# Shaping an antibody Fv against an ASCH domain-containing protein

The target, an ASCH domain-containing protein from Fumia xinanensis: MKTIEMHLLPAPFEQIKSGKKQIEIRLYDEKRRKICVGDTIVFSKLPHKTEQLTTVVTDLSCFPTFRMLLEAFPAEQFGFENVTMEEMLEEIYEIYPCERERQWGVLSIHLKCE

The starting Fv: VH: EVQLVESGGGLVKPGGSLKLSCTASGFPLSKYNMSWVRQTPEKRLEWVAFISRREDIKYYPDTVKGRFTISRDNAENTLYLQMSSLKSEDTAIYYCARDTSTPDAYWGLGTTLTVSS VL: DIQMTQSPSSLSASLGGRVTITCKASQDVDYYLAWYQHKPGKGPRLLIHYTDILVPGIPSRFSGSGSGRDYSFSISNLEPEDVATYYCLQYELLLSFGAGTKLELK

Modelled complex:
């Protein structure tokens, strides 16, 4: 078991803290390939990082694309409400380049607050 | 054609106030994150304000927090930077920037603010 | 606050040559690292985003690499139009620029 440090914007941070959001989405880069079920992820709330949230990884799933990942689970578990698939993808591609999606694939990280 | 035109710069005494404008054309301002970034006389680039595209979430570095306010008027397609309590170290060329970290990044030519006695 | 330490502050190189500029972040920036070119009288120009992805229209002689805290930017086959100041930008936690590297030709 190891501890991994990551960051979240305020809205996703509060959603995980409240239990509304259980799945975090990332590119499956070199750092994320090292995450294992049972690991601890400590999230810091951007931009000031004065608030933290400790979570445990309960499950991991890899997908070739964000579309496939988003289709695999209810939208509510990602923290999306009242949005279309295309709107969700638009927000995701503002953060993650589609070139990296093709290069690395994507990862769903299932979380439980401690 | 995408354009960002900054205006409102000038000479101001320390402690003064000034409002910069950035008029966008060729794209709807409401669809992009916008920033103000300044270049100091030492040629350093410093980010000074950010406003998000949908919820107008605003961020500032500590150096200007409480003194600078970013805002926009989507109907006029114009971004603003209200500056107060100006200091000599605020002397810079101020750029209006559309996104900063995606291929849609675009910057104006800047407007110069000089803060001097 | 993430501080970016950019090296060198200036450099001089020959046409057709190669230069490398580095940036070290005060903490892990998870590939959220961009490279800008800035010439006097013009707006800054984004060359590379997300560590190593060229913006469309930017020549392939520009390249980037790195991970974690340590990032590099290289220009090969230097041309006269490459005379500029170059900046790294981290955008993992707010926005922070490196101090810049002024490139001149010999």
């Amino acid at each position: 078991m190891k501890t991994i440090e990551m960051h979240l914007l305020p809205a996703p941070f509060e959603q995980i803290k409240s239990g509304k959001k259980q799945i975090e989405i990332r590119l499956y880069d070199e750092k994320r390939r090292k995450i294992c079920v049972g690991d601890t992820i400590v999230f810091s709330k951007l931009p000031h990082k004065t608030e933290q949230l400790t979570t445990v990884v309960t499950d991991l799933s890899c997908f070739p694309t964000f579309r496939m990942l988003l289709e695999a689970f209810p939208a509510e578990q990602f923290g999306f409400e009242n949005v279309t698939m295309e709107e969700m993808l638009e927000e995701i591609y503002e953060i993650y380049p589609c070139e990296r999606e093709r290069q690395w694939g994507v990862l769903s990280i299932h979380l439980k607050c401690e | 054609e995408v354009q960002l035109v900054e205006s409102g710069g000038g000479l101001v005494k320390p402690g003064g106030s000034l409002k910069l404008s950035c008029t966008a054309s060729g794209f709807p301002l409401s669809k992009y994150n916008m920033s103000w970034v300044r270049q100091t006389p030492e040629k350093r680039l410093e980010w000074v304000a950010f406003i998000s595209r949908r919820e107008d979430i605003k961020y500032y570095p500590d150096t200007v927090k409480g003194r600078f306010t970013i805002s926009r008027d989507n109907a006029e397609n114009t971004l603003y930077l209200q500056m107060s309590s100006l200091k000599s170290e605020d002397t810079a060329i101020y750029y209006c920037a559309r996104d900063t970290s995606t291929p849609d990044a675009y910057w104006g030519l800047g407007t110069t603010l000089t803060v001097s006695s | 606050d993430i501080q970016m330490t950019q090296s060198p502050s200036s450099l001089s190189a020959s046409l057709g040559g190669r230069v490398t500029i580095t940036c070290k972040a005060s903490q892990d920036v998870d590939y959220y690292l961009a490279w800008y070119q800035h010439k006097p009288g013009k707006g800054p120009r984004l060359l590379i985003h997300y560590t190593d992805i060229l913006v469309p229209g930017i020549p392939s002689r520009f390249s980037g690499s790195g991970s974690g805290r340590d990032y590099s930017f290289s220009i090969s086959n230097l041309e006269p139009e490459d005379v500029a100041t170059y900046y790294c930008l981290q955008y993992e936690l707010l926005l922070s620029f490196g101090a810049g590297t002024k490139l001149e030709l010999k």

The target site combines charged helical residues (Lys31, Arg32, Glu90, Glu91, Glu94, Arg100), strand residues His7 and Arg26, and nonpolar stretches at Leu46–Pro47 and Ile95–Pro97. All structures and binding outcomes here are computed predictions, not measurements.

Binder residues are marked VH or VL and numbered sequentially along each chain. Each round is built on and compared with the current lead, initially the starting Fv. That design has no reliable pose on the target, so its contacts are unknown.

## Round 1

In what direction, if any, would VH Arg53His/VL Tyr31Arg move binding?

Prediction: Downward, so the starting Fv remains the current lead. The pair shifts a positive charge from CDR-H2 to CDR-L1, but the variant also lacks a reliable pose, and no contact explains the loss.

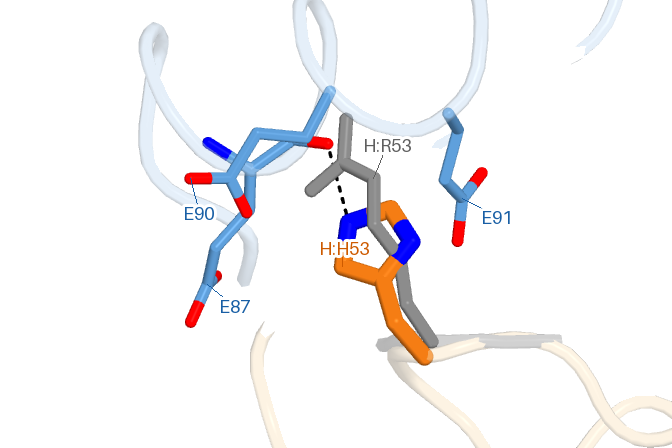
VH Arg53His near target Glu87, Glu90 and Glu91, with the old binder laid onto the new pose (old side chain gray, new orange, target residues blue). Each close-up shows one of several predicted models, with close polar atoms joined by dashes; some don't hold up in repeat predictions, and the text doesn't count them.

## Round 2

Does VL Ile53Lys/Leu93Val damage the interface?

Prediction: Yes, binding likely suffers, and both changes are dropped. CDR-L2 gains a charge and CDR-L3 gets a shorter nonpolar side chain, but where either lands is uncertain.

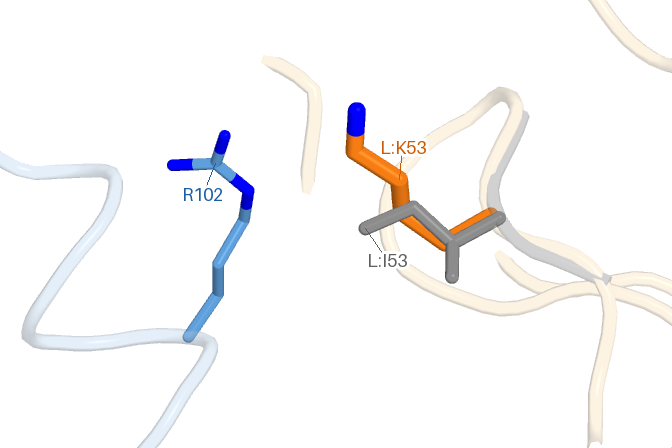
VL Ile53Lys near target Arg102, with the old binder superimposed on the new pose.

## Round 3

Suppose VL Tyr50Phe/Ile53Phe is swapped in. Is that an upgrade for binding?

Prediction: No, a downgrade, and the current lead stays. CDR-L2 loses a hydroxyl and gains an aromatic ring without finding a dependable placement.

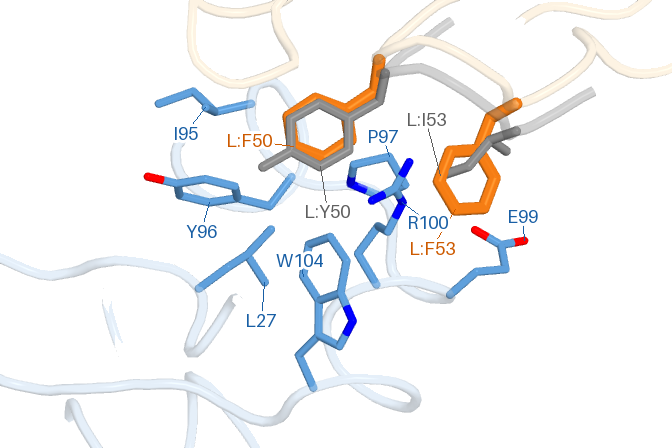
VL Tyr50Phe/Ile53Phe among target residues including Leu27, Pro97, Arg100 and Trp104.

## Round 4

Suppose VL Ile53Pro/Leu94Lys is introduced. What happens to binding?

Prediction: It probably weakens, so the pair is discarded. Proline restricts the CDR-L2 backbone and lysine adds charge to CDR-L3, though the unresolved pose implicates neither.

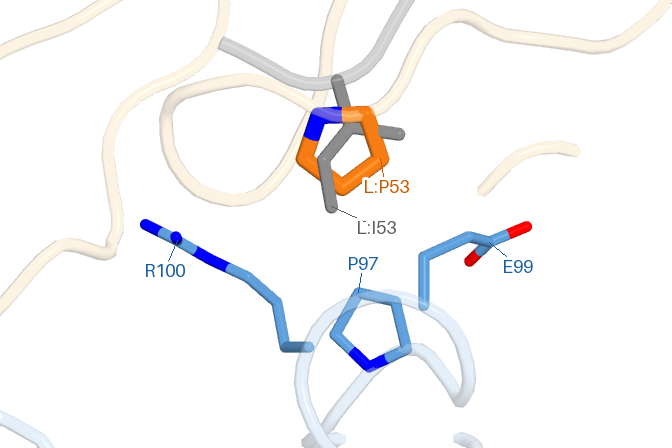
VL Ile53Pro beside target Pro97, Glu99 and Arg100.

## Round 5

Is the VH Tyr59Lys/VL Asp52Thr variant predicted to bind more strongly?

Prediction: No, it is expected to bind more weakly and is set aside. Both changes make the Fv more positive, but there are no trustworthy contacts to link charge with the result.

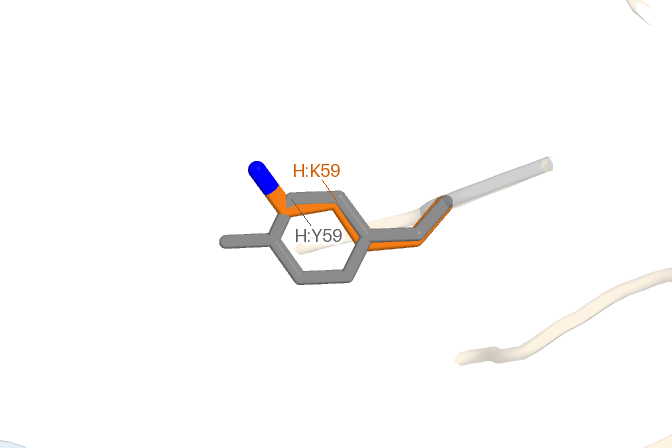
VH Tyr59Lys, with the old binder laid onto the new pose and no target residue close enough to draw.

## Round 6

Which way, if at all, would VH Thr102Val/VL Asp30Lys move binding?

Prediction: Downward, and neither change is kept. CDR-H3 loses a hydroxyl and a CDR-L1 charge is reversed, while the Fv's position stays in doubt.

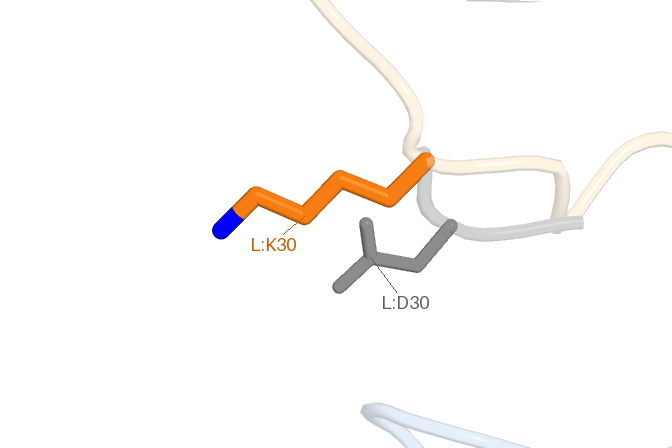
VL Asp30Lys, with the old binder overlaid on the new pose and no target residue near enough to show.

## Round 7

Does VH Arg53Met/VL Glu92Asp harm the interface?

Prediction: Yes, binding likely suffers, and the current lead stands. Methionine removes a CDR-H2 charge and aspartate shortens an acidic CDR-L3 side chain. The model is too unsure to say which matters.

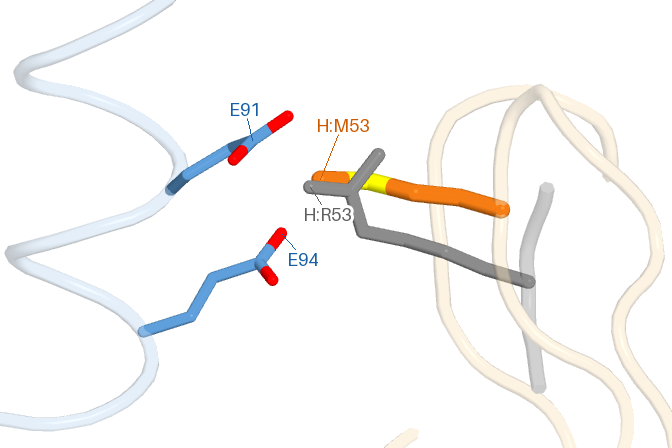
VH Arg53Met near target Glu91 and Glu94.

## Round 8

Would swapping in VL Ile53Ser/Leu93Gly be an upgrade for binding?

Prediction: No, a downgrade that is left behind. Both changes remove nonpolar surface, which might cost packing, although no credible pose backs that inference.

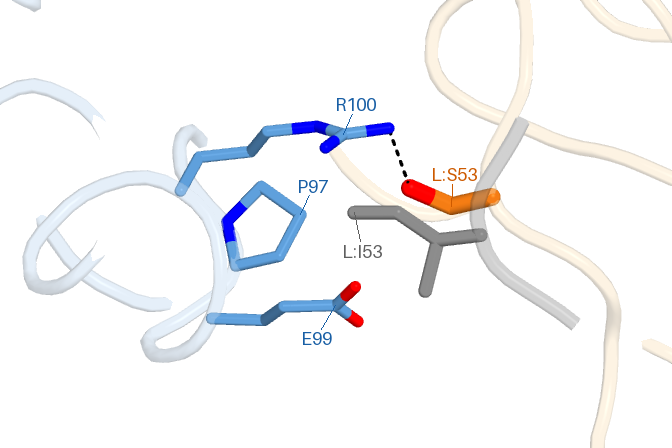
VL Ile53Ser beside target Pro97, Glu99 and Arg100.

## Round 9

What happens to binding if VL Asp28Pro/Leu94Val is introduced?

Prediction: It probably weakens, leaving the current lead in place. CDR-L1 trades an acid for a rigid ring and CDR-L3 loses a little bulk, but their target partners remain undefined.

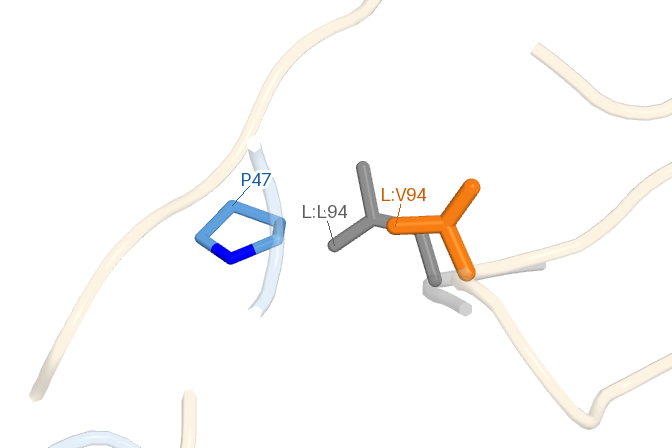
VL Leu94Val next to target Pro47.

## Round 10

Is the VH Arg54His/Tyr59Asn variant expected to bind more strongly?

Prediction: No, its predicted binding is weaker, and it is dropped. CDR-H2 gives up a charge and a large aromatic side chain, with no settled pose to reveal the cause.

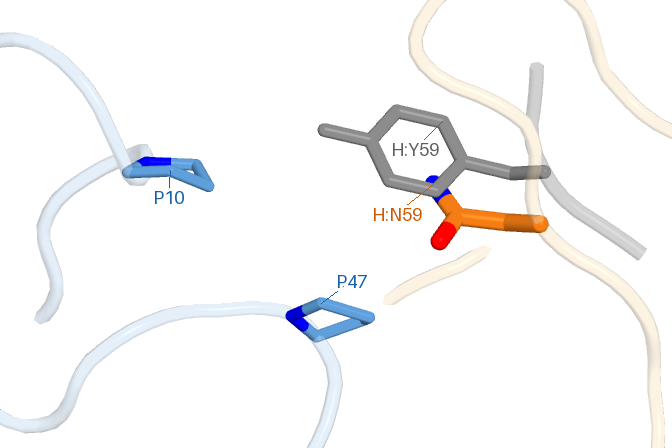
VH Tyr59Asn near target Pro10 and Pro47.

## Round 11

In what direction, if any, would VH Arg53Glu/VL Ile53Gln shift binding?

Prediction: Downward, so the current lead is unchanged. One change reverses a CDR-H2 charge and the other makes CDR-L2 more polar. Neither can be tied to a contact.

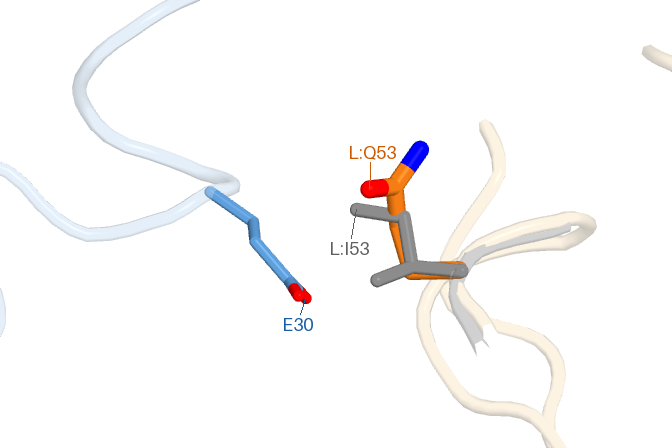
VL Ile53Gln near target Glu30, with the old binder superimposed on the new pose.

## Round 12

Does VH Tyr59Val/VL Tyr31Ile damage the interface?

Prediction: Yes, binding likely suffers, and the pair is discarded. Branched aliphatic side chains replace rings in CDR-H2 and CDR-L1, and the complex remains too uncertain to interpret.

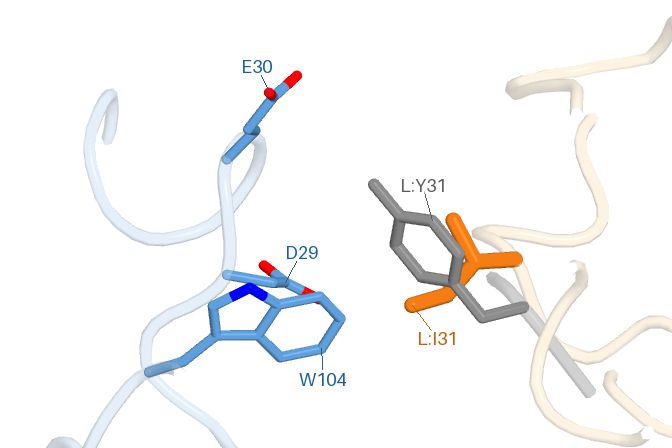
VL Tyr31Ile near target Asp29, Glu30 and Trp104.

## Round 13

Suppose VL Tyr31Leu/Ile53Tyr is swapped in. Is that an upgrade for binding?

Prediction: No, a downgrade, and the starting Fv is still the current lead. In effect a tyrosine moves from CDR-L1 to CDR-L2, without producing a convincing pose.

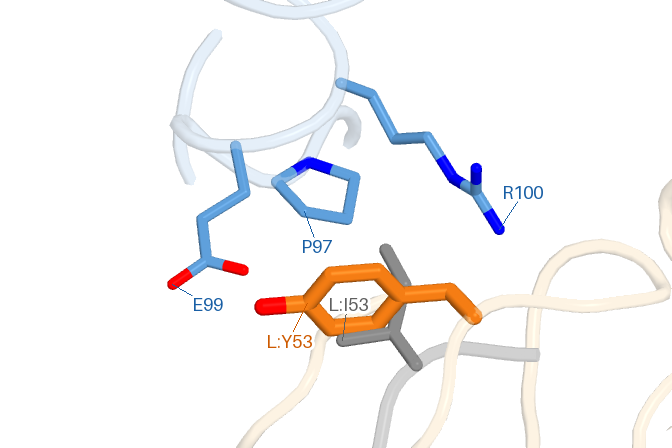
VL Ile53Tyr beside target Pro97, Glu99 and Arg100.

## Round 14

Suppose VL Gln27Trp/Leu93Val is introduced. What happens to binding?

Prediction: It likely improves greatly, and this variant becomes the current lead.

The Fv now has a defined pose. VL Trp27 in CDR-L1 lies against target His7 and Lys49, while VL Val93 in CDR-L3 meets target Leu46 and Pro47. A broad indole suits a histidine ring and the hydrocarbon stem of lysine, and valine suits a small nonpolar patch, so together they may anchor the Fv here. VL Leu93Val also appears in the losing pair of round 2, which hints that the tryptophan matters, but neither change is tested alone.

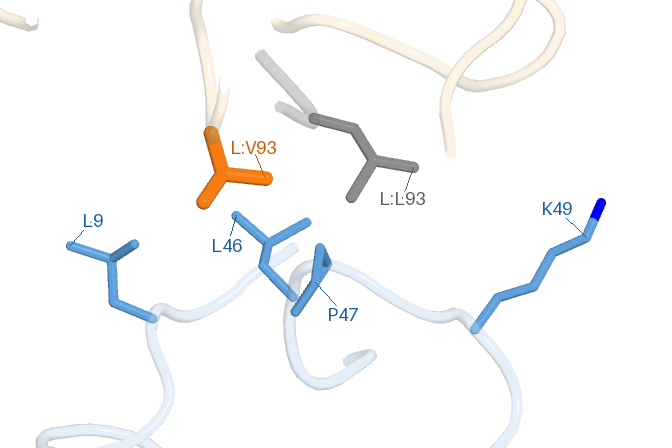
VL Leu93Val among target Leu9, Leu46, Pro47 and Lys49.

## Round 15

Is the VH Thr100Gly/VL Tyr32Phe variant predicted to bind more strongly? In the current lead, VH Thr100 in CDR-H3 only grazes target Glu94. VL Tyr32 in CDR-L1 rests on target Ile95 and hydrogen-bonds to its backbone.

Prediction: Yes, it is expected to bind far more strongly, and both changes carry forward.

VL Phe32 loses the hydrogen bond but sits against both Ile95 and Tyr96 of the target, and VH Gly100 brushes target Ile95. Elsewhere, the salt bridge from VH Arg54 to target Glu91 disappears. A ring without a hydroxyl may fit this nonpolar stretch better, and glycine may let CDR-H3 relax. Still, the contacts do not fully explain so large a gain or divide the credit.

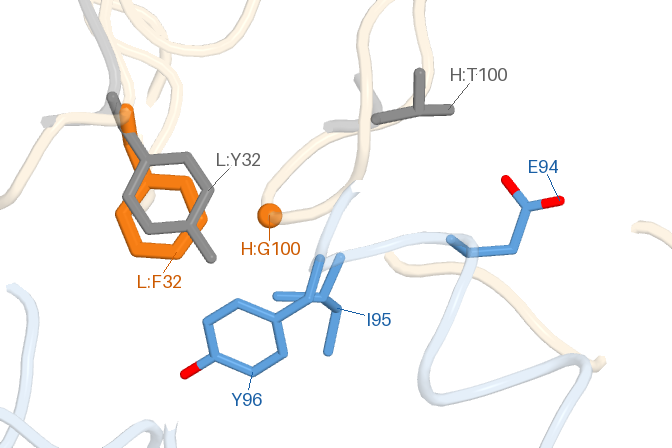
VL Tyr32Phe and VH Thr100Gly with target Glu94, Ile95 and Tyr96.

## Round 16

Which way, if at all, would VH Arg53Lys/VL Asp52Asn move binding? VH Arg53 in CDR-H2 has only glancing contact with target Glu91, while VL Asp52 in CDR-L2 forms a salt bridge with target Arg100.

Prediction: Upward, and the pair joins the current lead.

VH Lys53 makes a salt bridge with target Glu91, the acid that loses a partner in round 15. VL Asn52 holds target Arg100 through a neutral hydrogen bond. Lysine may place its charge more favorably than arginine, while the amide preserves a polar link, though their separate effects are unknown.

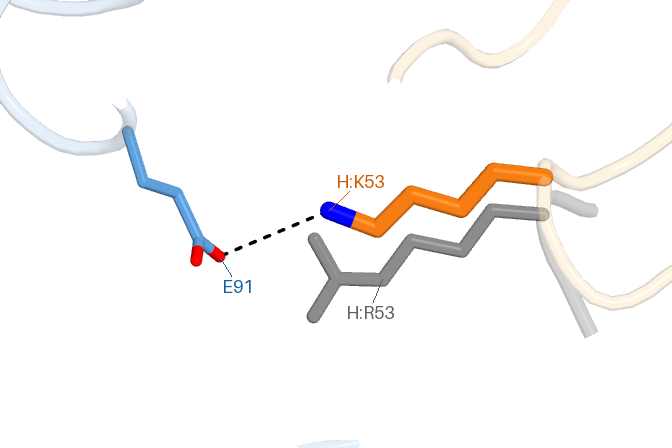
VH Arg53Lys next to target Glu91.

## Round 17

Does VH Thr102Lys/VL Tyr31Lys harm the interface? VH Thr102 in CDR-H3 hydrogen-bonds to the backbone of target Glu94 through both its own backbone and its side chain. VL Tyr31 in CDR-L1 leans on target Asp29.

Prediction: Yes, binding likely suffers, so the current lead stays.

VH Lys102 keeps only the bond between backbones, and VL Lys31 touches target Trp104 instead of Asp29. VH Ile57 also loses contact with target Pro10, as does VL Val93 with target Leu9. Neither lysine forms a salt bridge despite the nearby acids, so the pair plausibly sacrifices hydrogen bonding and packing for little return.

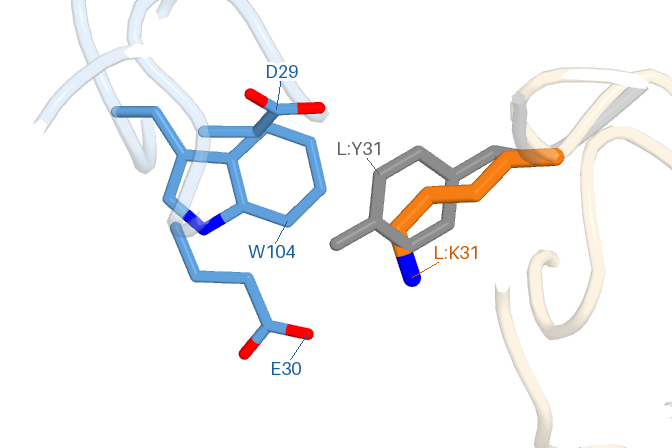
VL Tyr31Lys near target Asp29, Glu30 and Trp104.

## Round 18

Would swapping in VL Asp30Trp/Leu94Lys be an upgrade for binding? VL Asp30 in CDR-L1 forms salt bridges with target Arg26 and Arg32, though it lies near the like charge of target Asp29. VL Leu94 in CDR-L3 rests against target Pro47.

Prediction: No, a large downgrade, and neither change is kept.

The Fv can no longer be placed reliably, so no new contacts can be assigned. Tryptophan cannot replace the salt bridges, and lysine brings charge to a nonpolar contact. Either or both could be responsible.

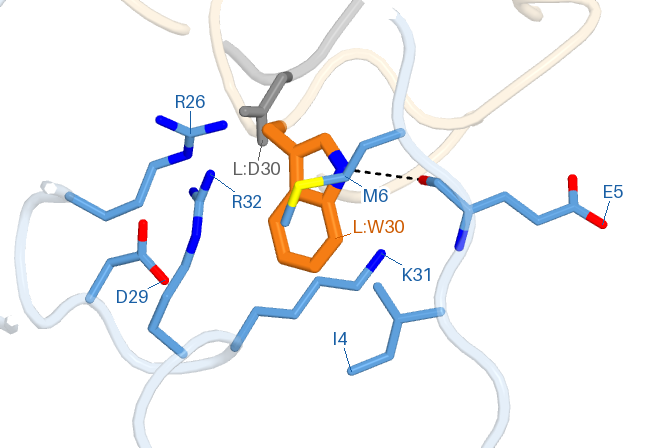
VL Asp30Trp among target residues including Arg26, Asp29, Lys31 and Arg32.

## The resulting design

The best design overall comes from round 16 and carries VH Arg53Lys/Thr100Gly and VL Gln27Trp/Tyr32Phe/Asp52Asn/Leu93Val. It is predicted to bind far better than the starting Fv, with a confidently modelled interface.

Its sequence: VH: EVQLVESGGGLVKPGGSLKLSCTASGFPLSKYNMSWVRQTPEKRLEWVAFISKREDIKYYPDTVKGRFTISRDNAENTLYLQMSSLKSEDTAIYYCARDGSTPDAYWGLGTTLTVSS VL: DIQMTQSPSSLSASLGGRVTITCKASWDVDYFLAWYQHKPGKGPRLLIHYTNILVPGIPSRFSGSGSGRDYSFSISNLEPEDVATYYCLQYEVLLSFGAGTKLELK

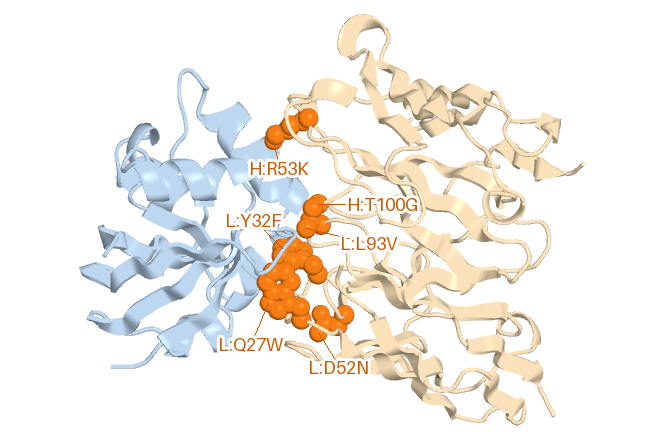
The whole complex, with the target pale blue, the binder pale orange and side chains that differ from the start as orange spheres.

## What this target wants from a binder

The predictions favor nonpolar packing in two areas. Around target Leu46–Lys49, they favor a large aromatic at VL 27, which also reaches target His7, and aliphatic side chains at VL 93 and 94, with VH Tyr59 alongside. Around target Ile95–Pro97, they favor phenylalanine at VL 32, joined by the original VL Tyr50 and Ile53.

Matched polar groups complete the modelled interface. VH Lys31 and Lys53 pair with target Glu90 and Glu91, while VH Tyr32 and Thr102 hydrogen-bond to target Glu94, with a small glycine nearby at VH 100. VL Asp28 pairs with target Lys31, and VL Asp30 with target Arg26 and Arg32. VL Asn52 and Glu92 hydrogen-bond to target Arg100 and His7, respectively.

The predictions argue against removing the acid at VL 30, replacing the threonine at VH 102, or putting positive charge at VL 31 or 94. Every variant replacing VL Tyr31, VL Ile53 or VH Tyr59 also fares worse. Because all changes come in pairs, many without a reliable pose, these are tendencies to test one position at a time.